User: A tryptophan stands out in a loop at this site, amid a run of mostly nonpolar residues. The target is a PQQ-dependent sugar dehydrogenase from Pasteurellaceae, possibly just one domain.

Target sequence: MLFLCWPTIAPSSIIYYPKDGAIKEWQNSLLITTLKSGAIYRVKLDGKSEQVQGDFSKHFKTDNRYRNAVISPDTRKIYVATDAVGYGLGKNGKPNTEMQNKGAIVVFEYTGK

Starting minibinder, 74 residues: QSPEERDLRDRAEEYLEAARELHRERGGGGSVEAYVAEARRMLREALRAARRSGLPFRVMRQLFDLIFRLFREQ

Predicted complex (target, then binder):
Amino acid sequence: MLFLCWPTIAPSSIIYYPKDGAIKEWQNSLLITTLKSGAIYRVKLDGKSEQVQGDFSKHFKTDNRYRNAVISPDTRKIYVATDAVGYGLGKNGKPNTEMQNKGAIVVFEYTGK
Amino acid sequence: QSPEERDLRDRAEEYLEAARELHRERGGGGSVEAYVAEARRMLREALRAARRSGLPFRVMRQLFDLIFRLFREQ
Repeated sequence: MLFLCWPTIAPSSIIYYPKDGAIKEWQNSLLITTLKSGAIYRVKLDGKSEQVQGDFSKHFKTDNRYRNAVISPDTRKIYVATDAVGYGLGKNGKPNTEMQNKGAIVVFEYTGK
Repeated sequence: QSPEERDLRDRAEEYLEAARELHRERGGGGSVEAYVAEARRMLREALRAARRSGLPFRVMRQLFDLIFRLFREQ
């Protein structure tokens, strides 16, 4: 049922992670924030950045609703805005209204070398 | 509008029509209006992302197709 699946994931914004980004595994990728899934989905592009290559991987799953994100200038951080109200999918697909970082900016930092 | 931007919009509308057909067929609960609004918002986000990144609009179309495929495979 497409309607149920679409609200279940609820994509919210799309961001490009640059070819020369500090996170090598993420270079040349599209990132999608989601509201109900509470995760960031990522897919790589080909070497010329003209085609999507492969399939989604899922990152940073939490109970929050992710509204949008920004990549830091040094490309080592991802700042993610969370909703103050609303529900997401809890375990087993049931609605969950207990979000840990409501109405906040959550920072995911790459600390690798 | 560029031809690539129009193609993305046409693809989004095809996706919406397929979703309406499945919704009607399966008797799903919920509002078609809400589903349409979410799809249109996502189209706007894809257009914004293309303009900000300089990526070809056809990449955004492929992304939209992949999102649709993800829904079908759940």

How do they meet?

Expert: The binder's second and third helices cover the target's loop around W6 and P11 and a nonpolar patch including I14, L30, I32 and F56. All structures and binding changes here are computed predictions, not measurements. Each trial is compared with the reference, the best design so far.

User: What does A49G+P56A+R58H+I67K do to the binder?

Expert: The modelled interaction gets much weaker, and the binder has no reliable placement. In the reference, A49 touches target I14 and I67 lies against I32 and F56, while P56 and R58 are peripheral. Putting a charged lysine on that nonpolar patch is a plausible cause, though the mutations are not separated.

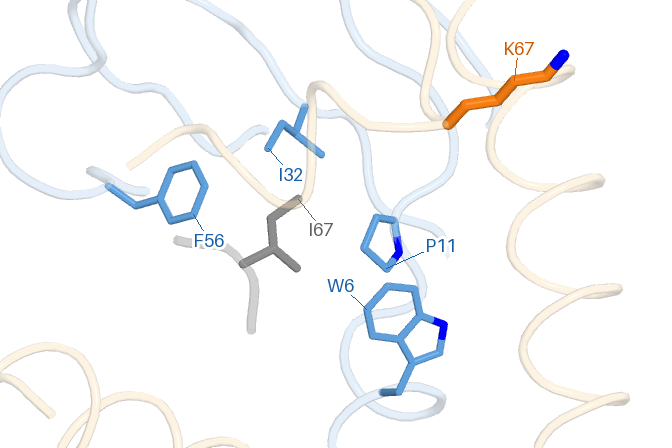
I67K laid onto the earlier pose near target W6, P11, I32 and F56, with the old side chain gray, the new one orange and target residues blue. Here and below, any dashes link polar atoms that lie close in one sampled model; some don't hold up in repeat predictions, and the text doesn't count them.

User: What about L55F alone?

Expert: It makes the modelled interaction much weaker, again without a dependable pose. L55, in the loop between the second and third helices, rests against target Y16 and L45. Phenylalanine is also hydrophobic, so size or shape is the likelier problem.

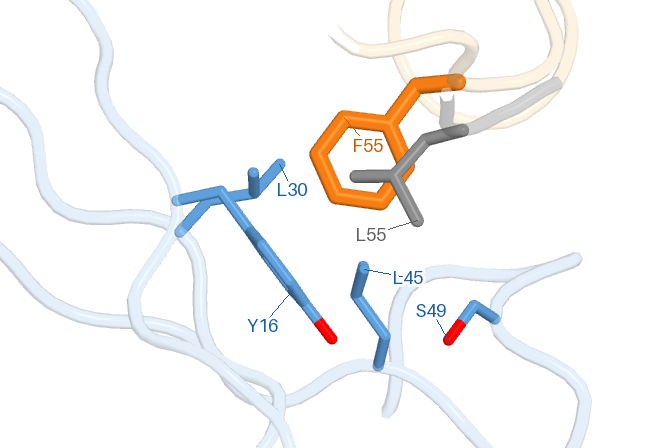
L55F beside target Y16, L30, L45 and S49.

User: How does H23Y+G27F+M42D fare?

Expert: The modelled interaction gets stronger, and this becomes the reference. M42, on the second helix, lay against target W6, P11 and I14. In a shifted pose, D42 hydrogen-bonds to T8 and forms a salt bridge with K36. Binder E38 also pairs with K36, while S53 leaves target Y16. On the first helix, Y23 only grazes W6 and F27 makes no lasting contact. The new charge pairs may explain the gain, but no mutation is isolated.

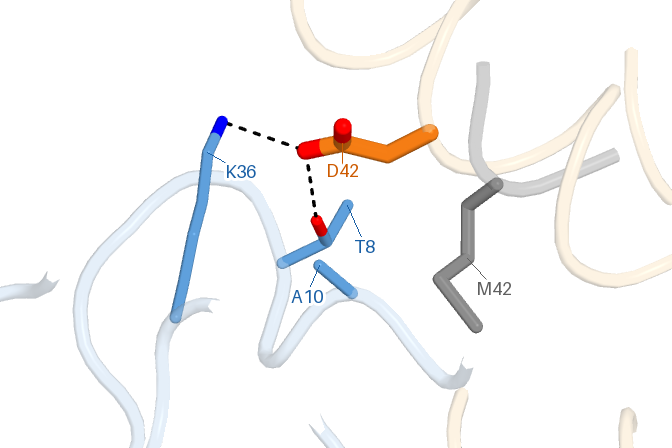
M42D near target T8, A10 and K36, with the old binder laid onto the new pose.

User: And L55M?

Expert: The modelled interaction becomes much weaker, with no trustworthy pose. In the current reference, L55 sits against target I14 and L30. Methionine is similar in volume but longer and unbranched, which suggests that a compact, branched shape matters here.

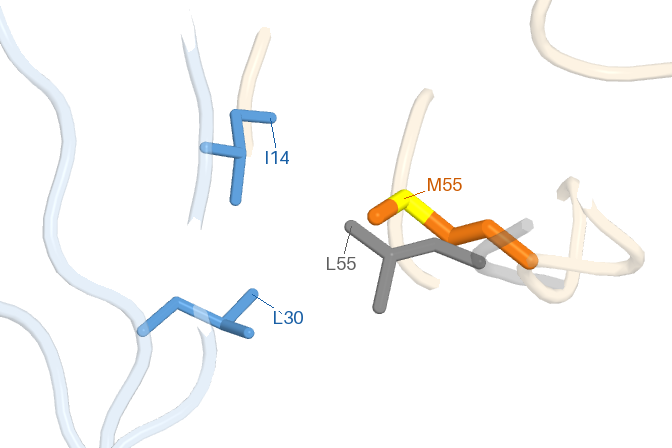
L55M beside target I14 and L30.

User: What happens with A12V+A39E?

Expert: A stronger modelled interaction makes this the reference. A39, on the second helix, touched target P7; E39 reaches T8, whose hydroxyl is a natural hydrogen-bond partner for a carboxylate. Position 12 stays off the target. The pose shifts again: binder E38 loses K36, Y23 hydrogen-bonds to it, and D42 now lies by L35, paired with R67. The new bond to T8 may help, though V12 could act indirectly.

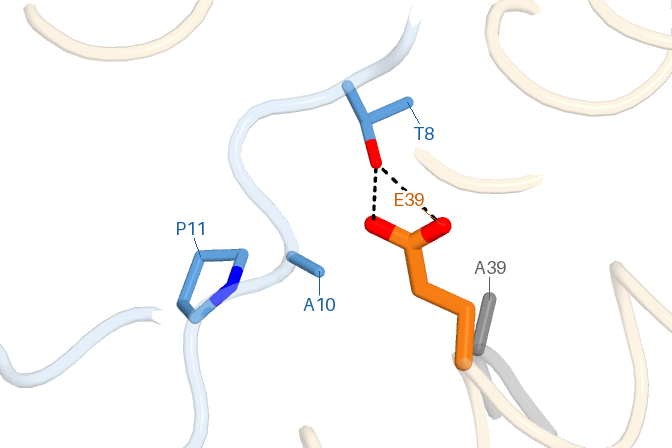
A39E near target T8, A10 and P11, with the old binder laid onto the new pose.

User: How about Y15F+E45Q+F68M+R72F?

Expert: The modelled interaction gets much weaker. Q45 gains a hydrogen bond to target R67, but position 15 loses its faint touch on the loop around T8, and 68 and 72 remain out of contact. Binder L22, Y23 and F27 lose their holds on P7, K36 and W6. A displaced first helix may outweigh the new bond.

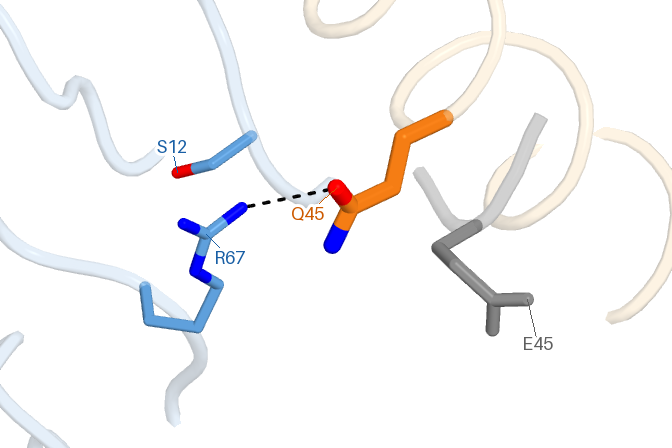
E45Q beside target S12 and R67.

User: What comes of F27M+A49L+A50G+R72K?

Expert: A much weaker modelled interaction. Position 27 trades target W6 for M1, L49 leans on S13, and 72 stays clear. A50 touched target I14 and shared a backbone hydrogen bond with it, whereas G50 hardly reaches it, and binder A46 loses I14 too. Glycine's flexibility may loosen this end of the second helix.

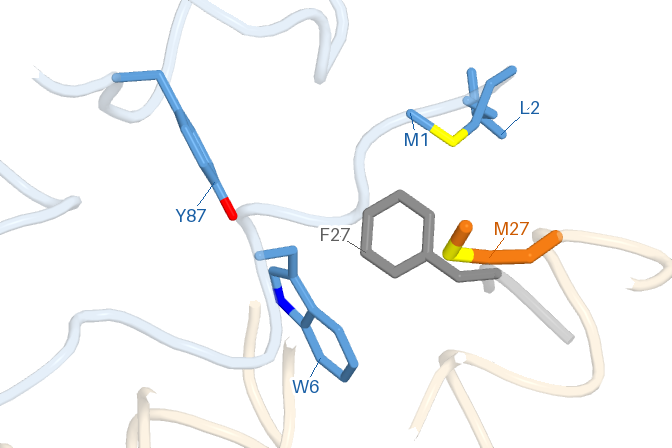
F27M with target M1, L2, W6 and Y87.

User: And F27E+D42F+F71L?

Expert: Here the modelled interaction gets far weaker. F42 contacts target P11 and S12 but cannot keep the salt bridge to R67, and nearby binder L43 and A46 lose contacts. E27 gives up W6, while L71 still touches T8. Replacing a paired charge with a bulky ring is a likely contributor.

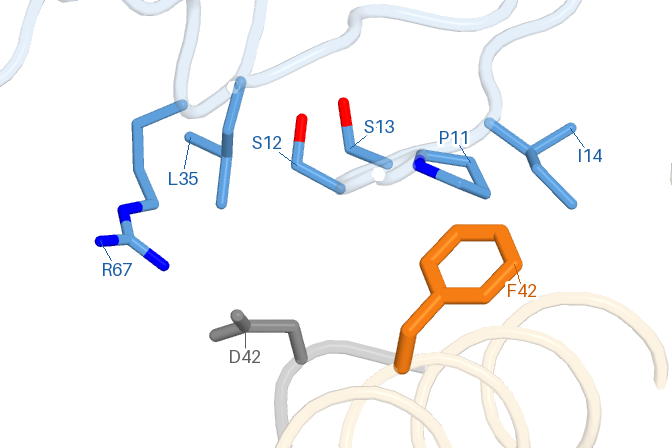
D42F among target P11, S12, S13, I14, L35 and R67.

User: What does Q62F+L63A+F71R+Q74N do?

Expert: It leaves the modelled interaction much weaker. On the third helix, F62 cannot make glutamine's hydrogen bond to the backbone of target V52. L63 nestled among I14, L30, I32 and F56, which alanine scarcely reaches. R71 loses T8, and N74 loses a marginal touch on L4. Several anchors go together, so the blame cannot be divided.

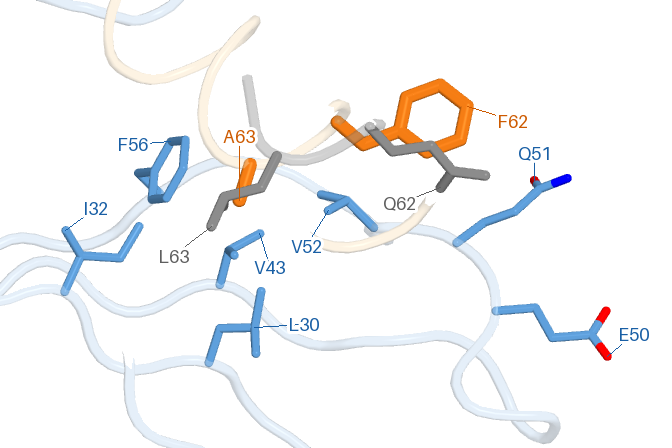
L63A and Q62F with target L30, I32, V43, E50, Q51, V52 and F56.

User: How does A18L+D42T+I67N turn out?

Expert: The modelled interaction gets much weaker, and no credible pose emerges. A18 is off the interface. Threonine lacks the charge D42 offers target R67, and asparagine puts a polar group where I67 meets P11 and F56. Either change could be costly.

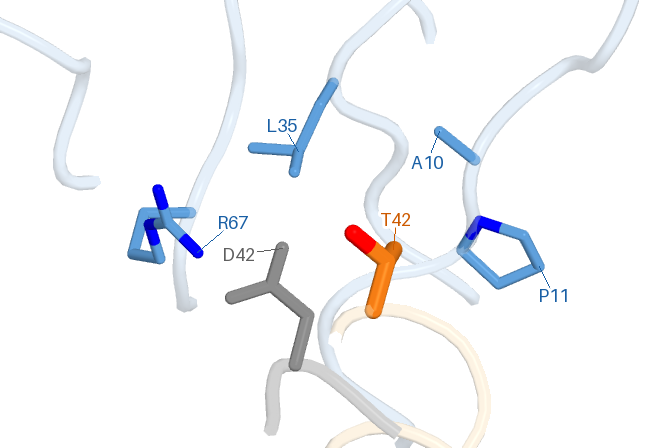
D42T near target A10, P11, L35 and R67.

User: What about A19V?

Expert: The modelled interaction gets stronger, and the reference now includes V19. On the first helix, alanine only brushed target T8; valine's extra methyl groups settle against it. Binder Y35 gains hydrogen bonds to T8 and K36, while Y23 lets go of K36. This mutation earns the credit alone, probably by filling a small gap.

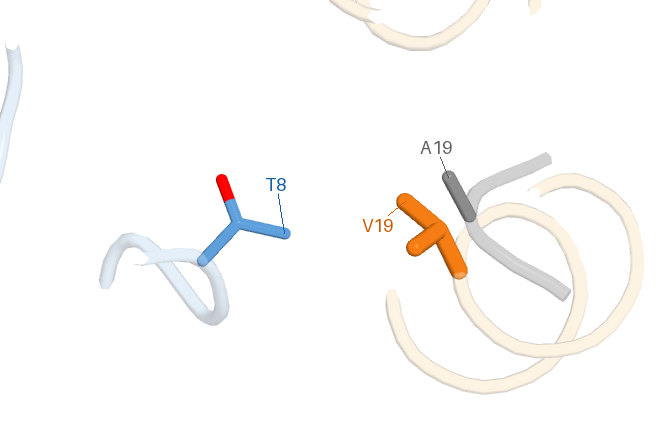
A19V beside target T8.

User: And D42L+I67M?

Expert: The result is a much weaker modelled interaction. L42 still touches target L35 but forfeits the salt bridge to R67, and binder Y35 loses T8 and K36. M67 keeps isoleucine's partners, P11, I32 and F56. That points toward the missing charge, without clearing methionine.

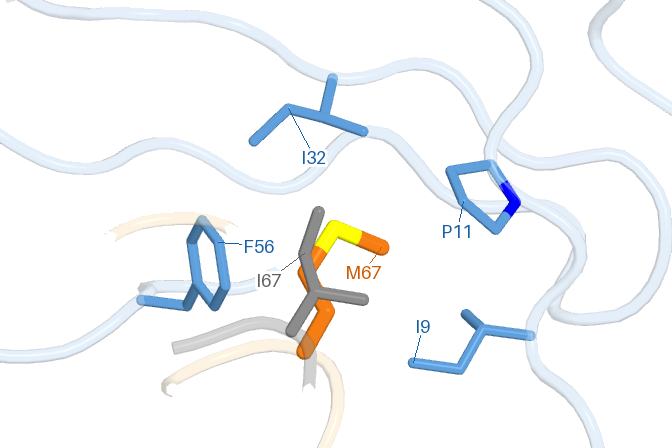
I67M with target I9, P11, I32 and F56.

User: What happens with D42Y+A46N+A49V+L63W?

Expert: The modelled interaction becomes far weaker, and the binder's position is uncertain. All the new side chains are larger. A46 fits closely against target S12, S13 and I14, with A49 at the fringe, and L63 already occupies the nonpolar patch. Crowding is plausible, as is the loss of D42's pairing with R67.

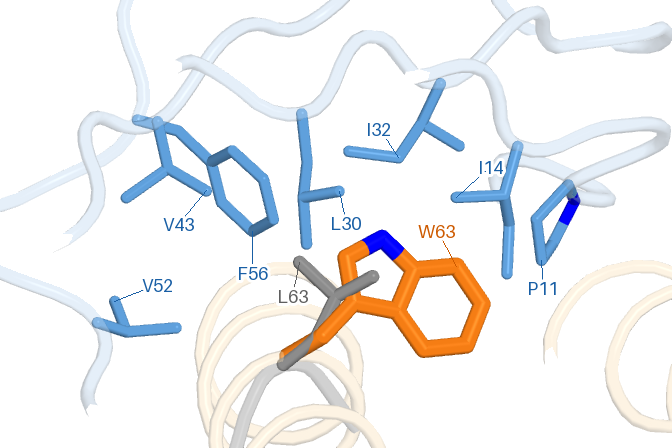
L63W among target P11, I14, L30, I32, V43, V52 and F56.

User: How about R44E+L63V?

Expert: The modelled interaction stays about the same, so the reference stands. Position 44 is away from the target with either charge. V63 keeps target I32 but draws back from I14, L30 and F56, suggesting that a somewhat smaller branched side chain is tolerated.

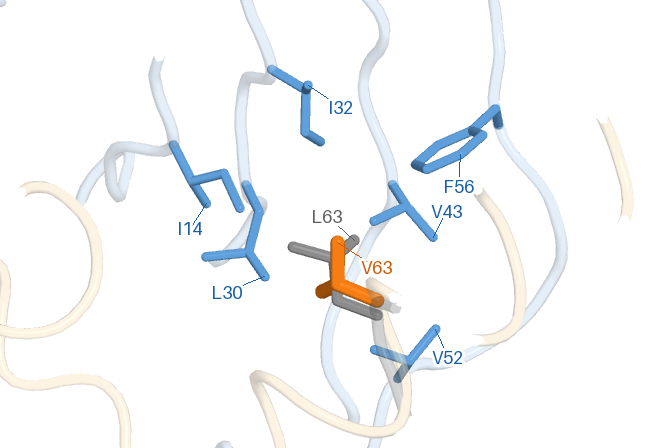
L63V with target I14, L30, I32, V43, V52 and F56.

User: And L22K+L63V+F64I+R69K?

Expert: This time the modelled interaction gets stronger, and all these mutations enter the reference. Position 22 loses target P7, V63 only skims the nonpolar patch, 64 has no steady partner, and K69 preserves arginine's salt bridge with D55. The contacts do not explain the gain, and L63V brought none alongside R44E.

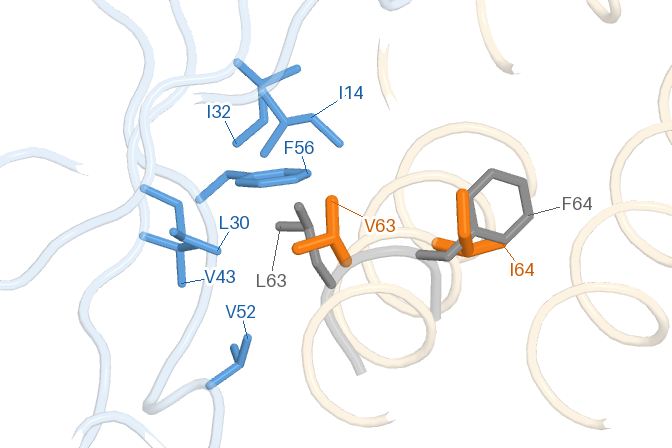
L63V and F64I with target I14, L30, I32, V43, V52 and F56.

User: What does Y15S+Y35I+R58N do?

Expert: The modelled interaction gets much weaker. I35, on the second helix, touches target W6 but has no hydroxyl for tyrosine's hydrogen bonds to T8 and K36. S15 and binder V19 both lose T8. N58 gains a hydrogen bond to the backbone of target E50, and binder E39 pairs with K36, but these apparently cannot offset the disruption around T8.

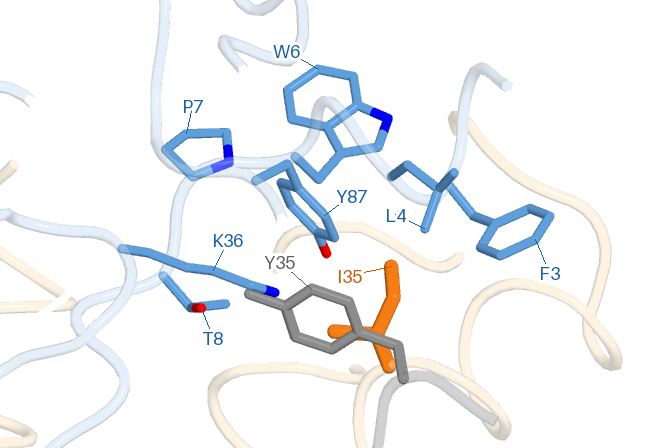
Y35I with target F3, L4, W6, P7, T8, K36 and Y87.

User: What about L43A+V59I?

Expert: It makes the modelled interaction weaker. I59, on the third helix, adds target L45 and Q51 to its contact with E50, but A43 largely loses leucine's grip on P11. Binder V19 also slips off T8, and Y35 loses its bond to K36. A gap over P11 may unsettle the loop contacts.

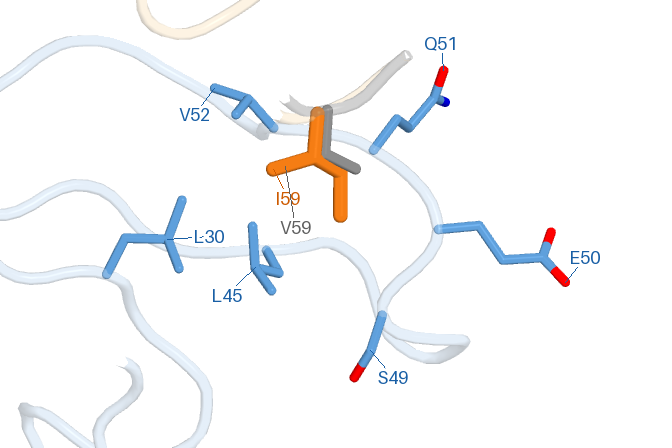
V59I with target L30, L45, S49, E50, Q51 and V52.

User: And Y23K+L55V?

Expert: The modelled interaction is essentially unchanged, and neither mutation is kept. Y23 lay against target L4; K23 instead hydrogen-bonds to the backbone of F3 and C5. V55 keeps the contact with L30, consistent with a preference for compact, branched side chains there.

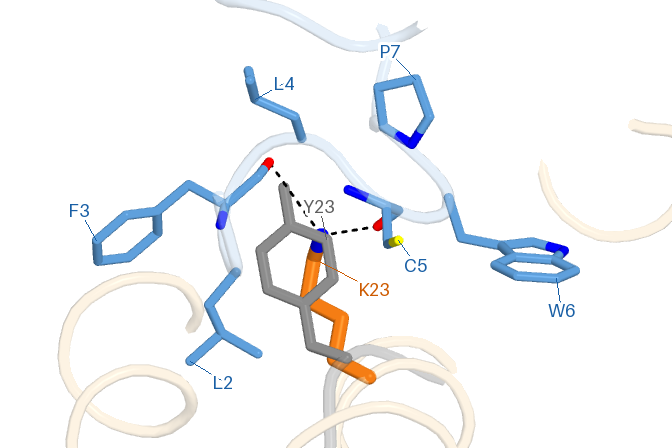
Y23K beside target L2, F3, L4, C5, W6 and P7.

User: Which design is best overall, and what does this target want?

Expert: The best carries A12V+A19V+L22K+H23Y+G27F+A39E+M42D+L63V+F64I+R69K. Its modelled interaction is much stronger than the start's, with a confidently predicted interface.

Final sequence: QSPEERDLRDRVEEYLEAVREKYRERFGGGSVEAYVAEERRDLREALRAARRSGLPFRVMRQVIDLIFKLFREQ

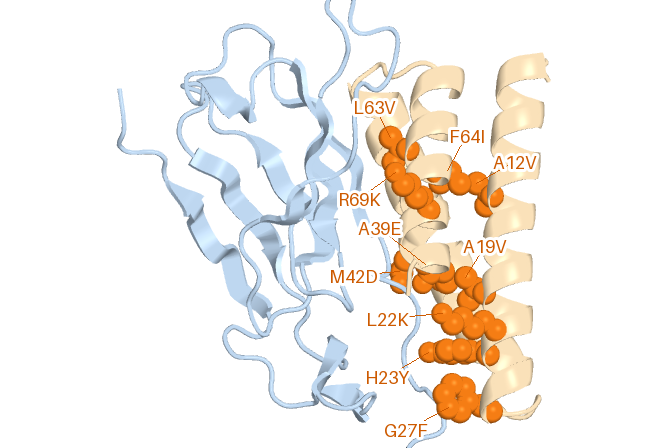
The final complex, with the target pale blue, the binder pale orange and side chains that differ from the start as orange spheres.

The predictions favor surrounding target T8 with binder V19 and F71 for nonpolar contact and Y35 and E39 for hydrogen bonds. They favor acidic residues at binder 38 and 42, facing target K36 and R67, and a positive one at 69, facing D55. Along the strands and nearby loops, they favor leucine at 43 over P11, alanines at 46 and 50 against I14, and Q62 bonding to the backbone of V52. The nonpolar patch suits leucine or valine at 55 and 63, with L66, I67 and L70 covering F56.

The predictions argue against phenylalanine or methionine at 55. They also disfavor losing the acid at 42, polar residues at 67, bulk at 46, glycine at 50, and alanine or tryptophan at 63, though those warnings are less certain because each comes from combined mutations.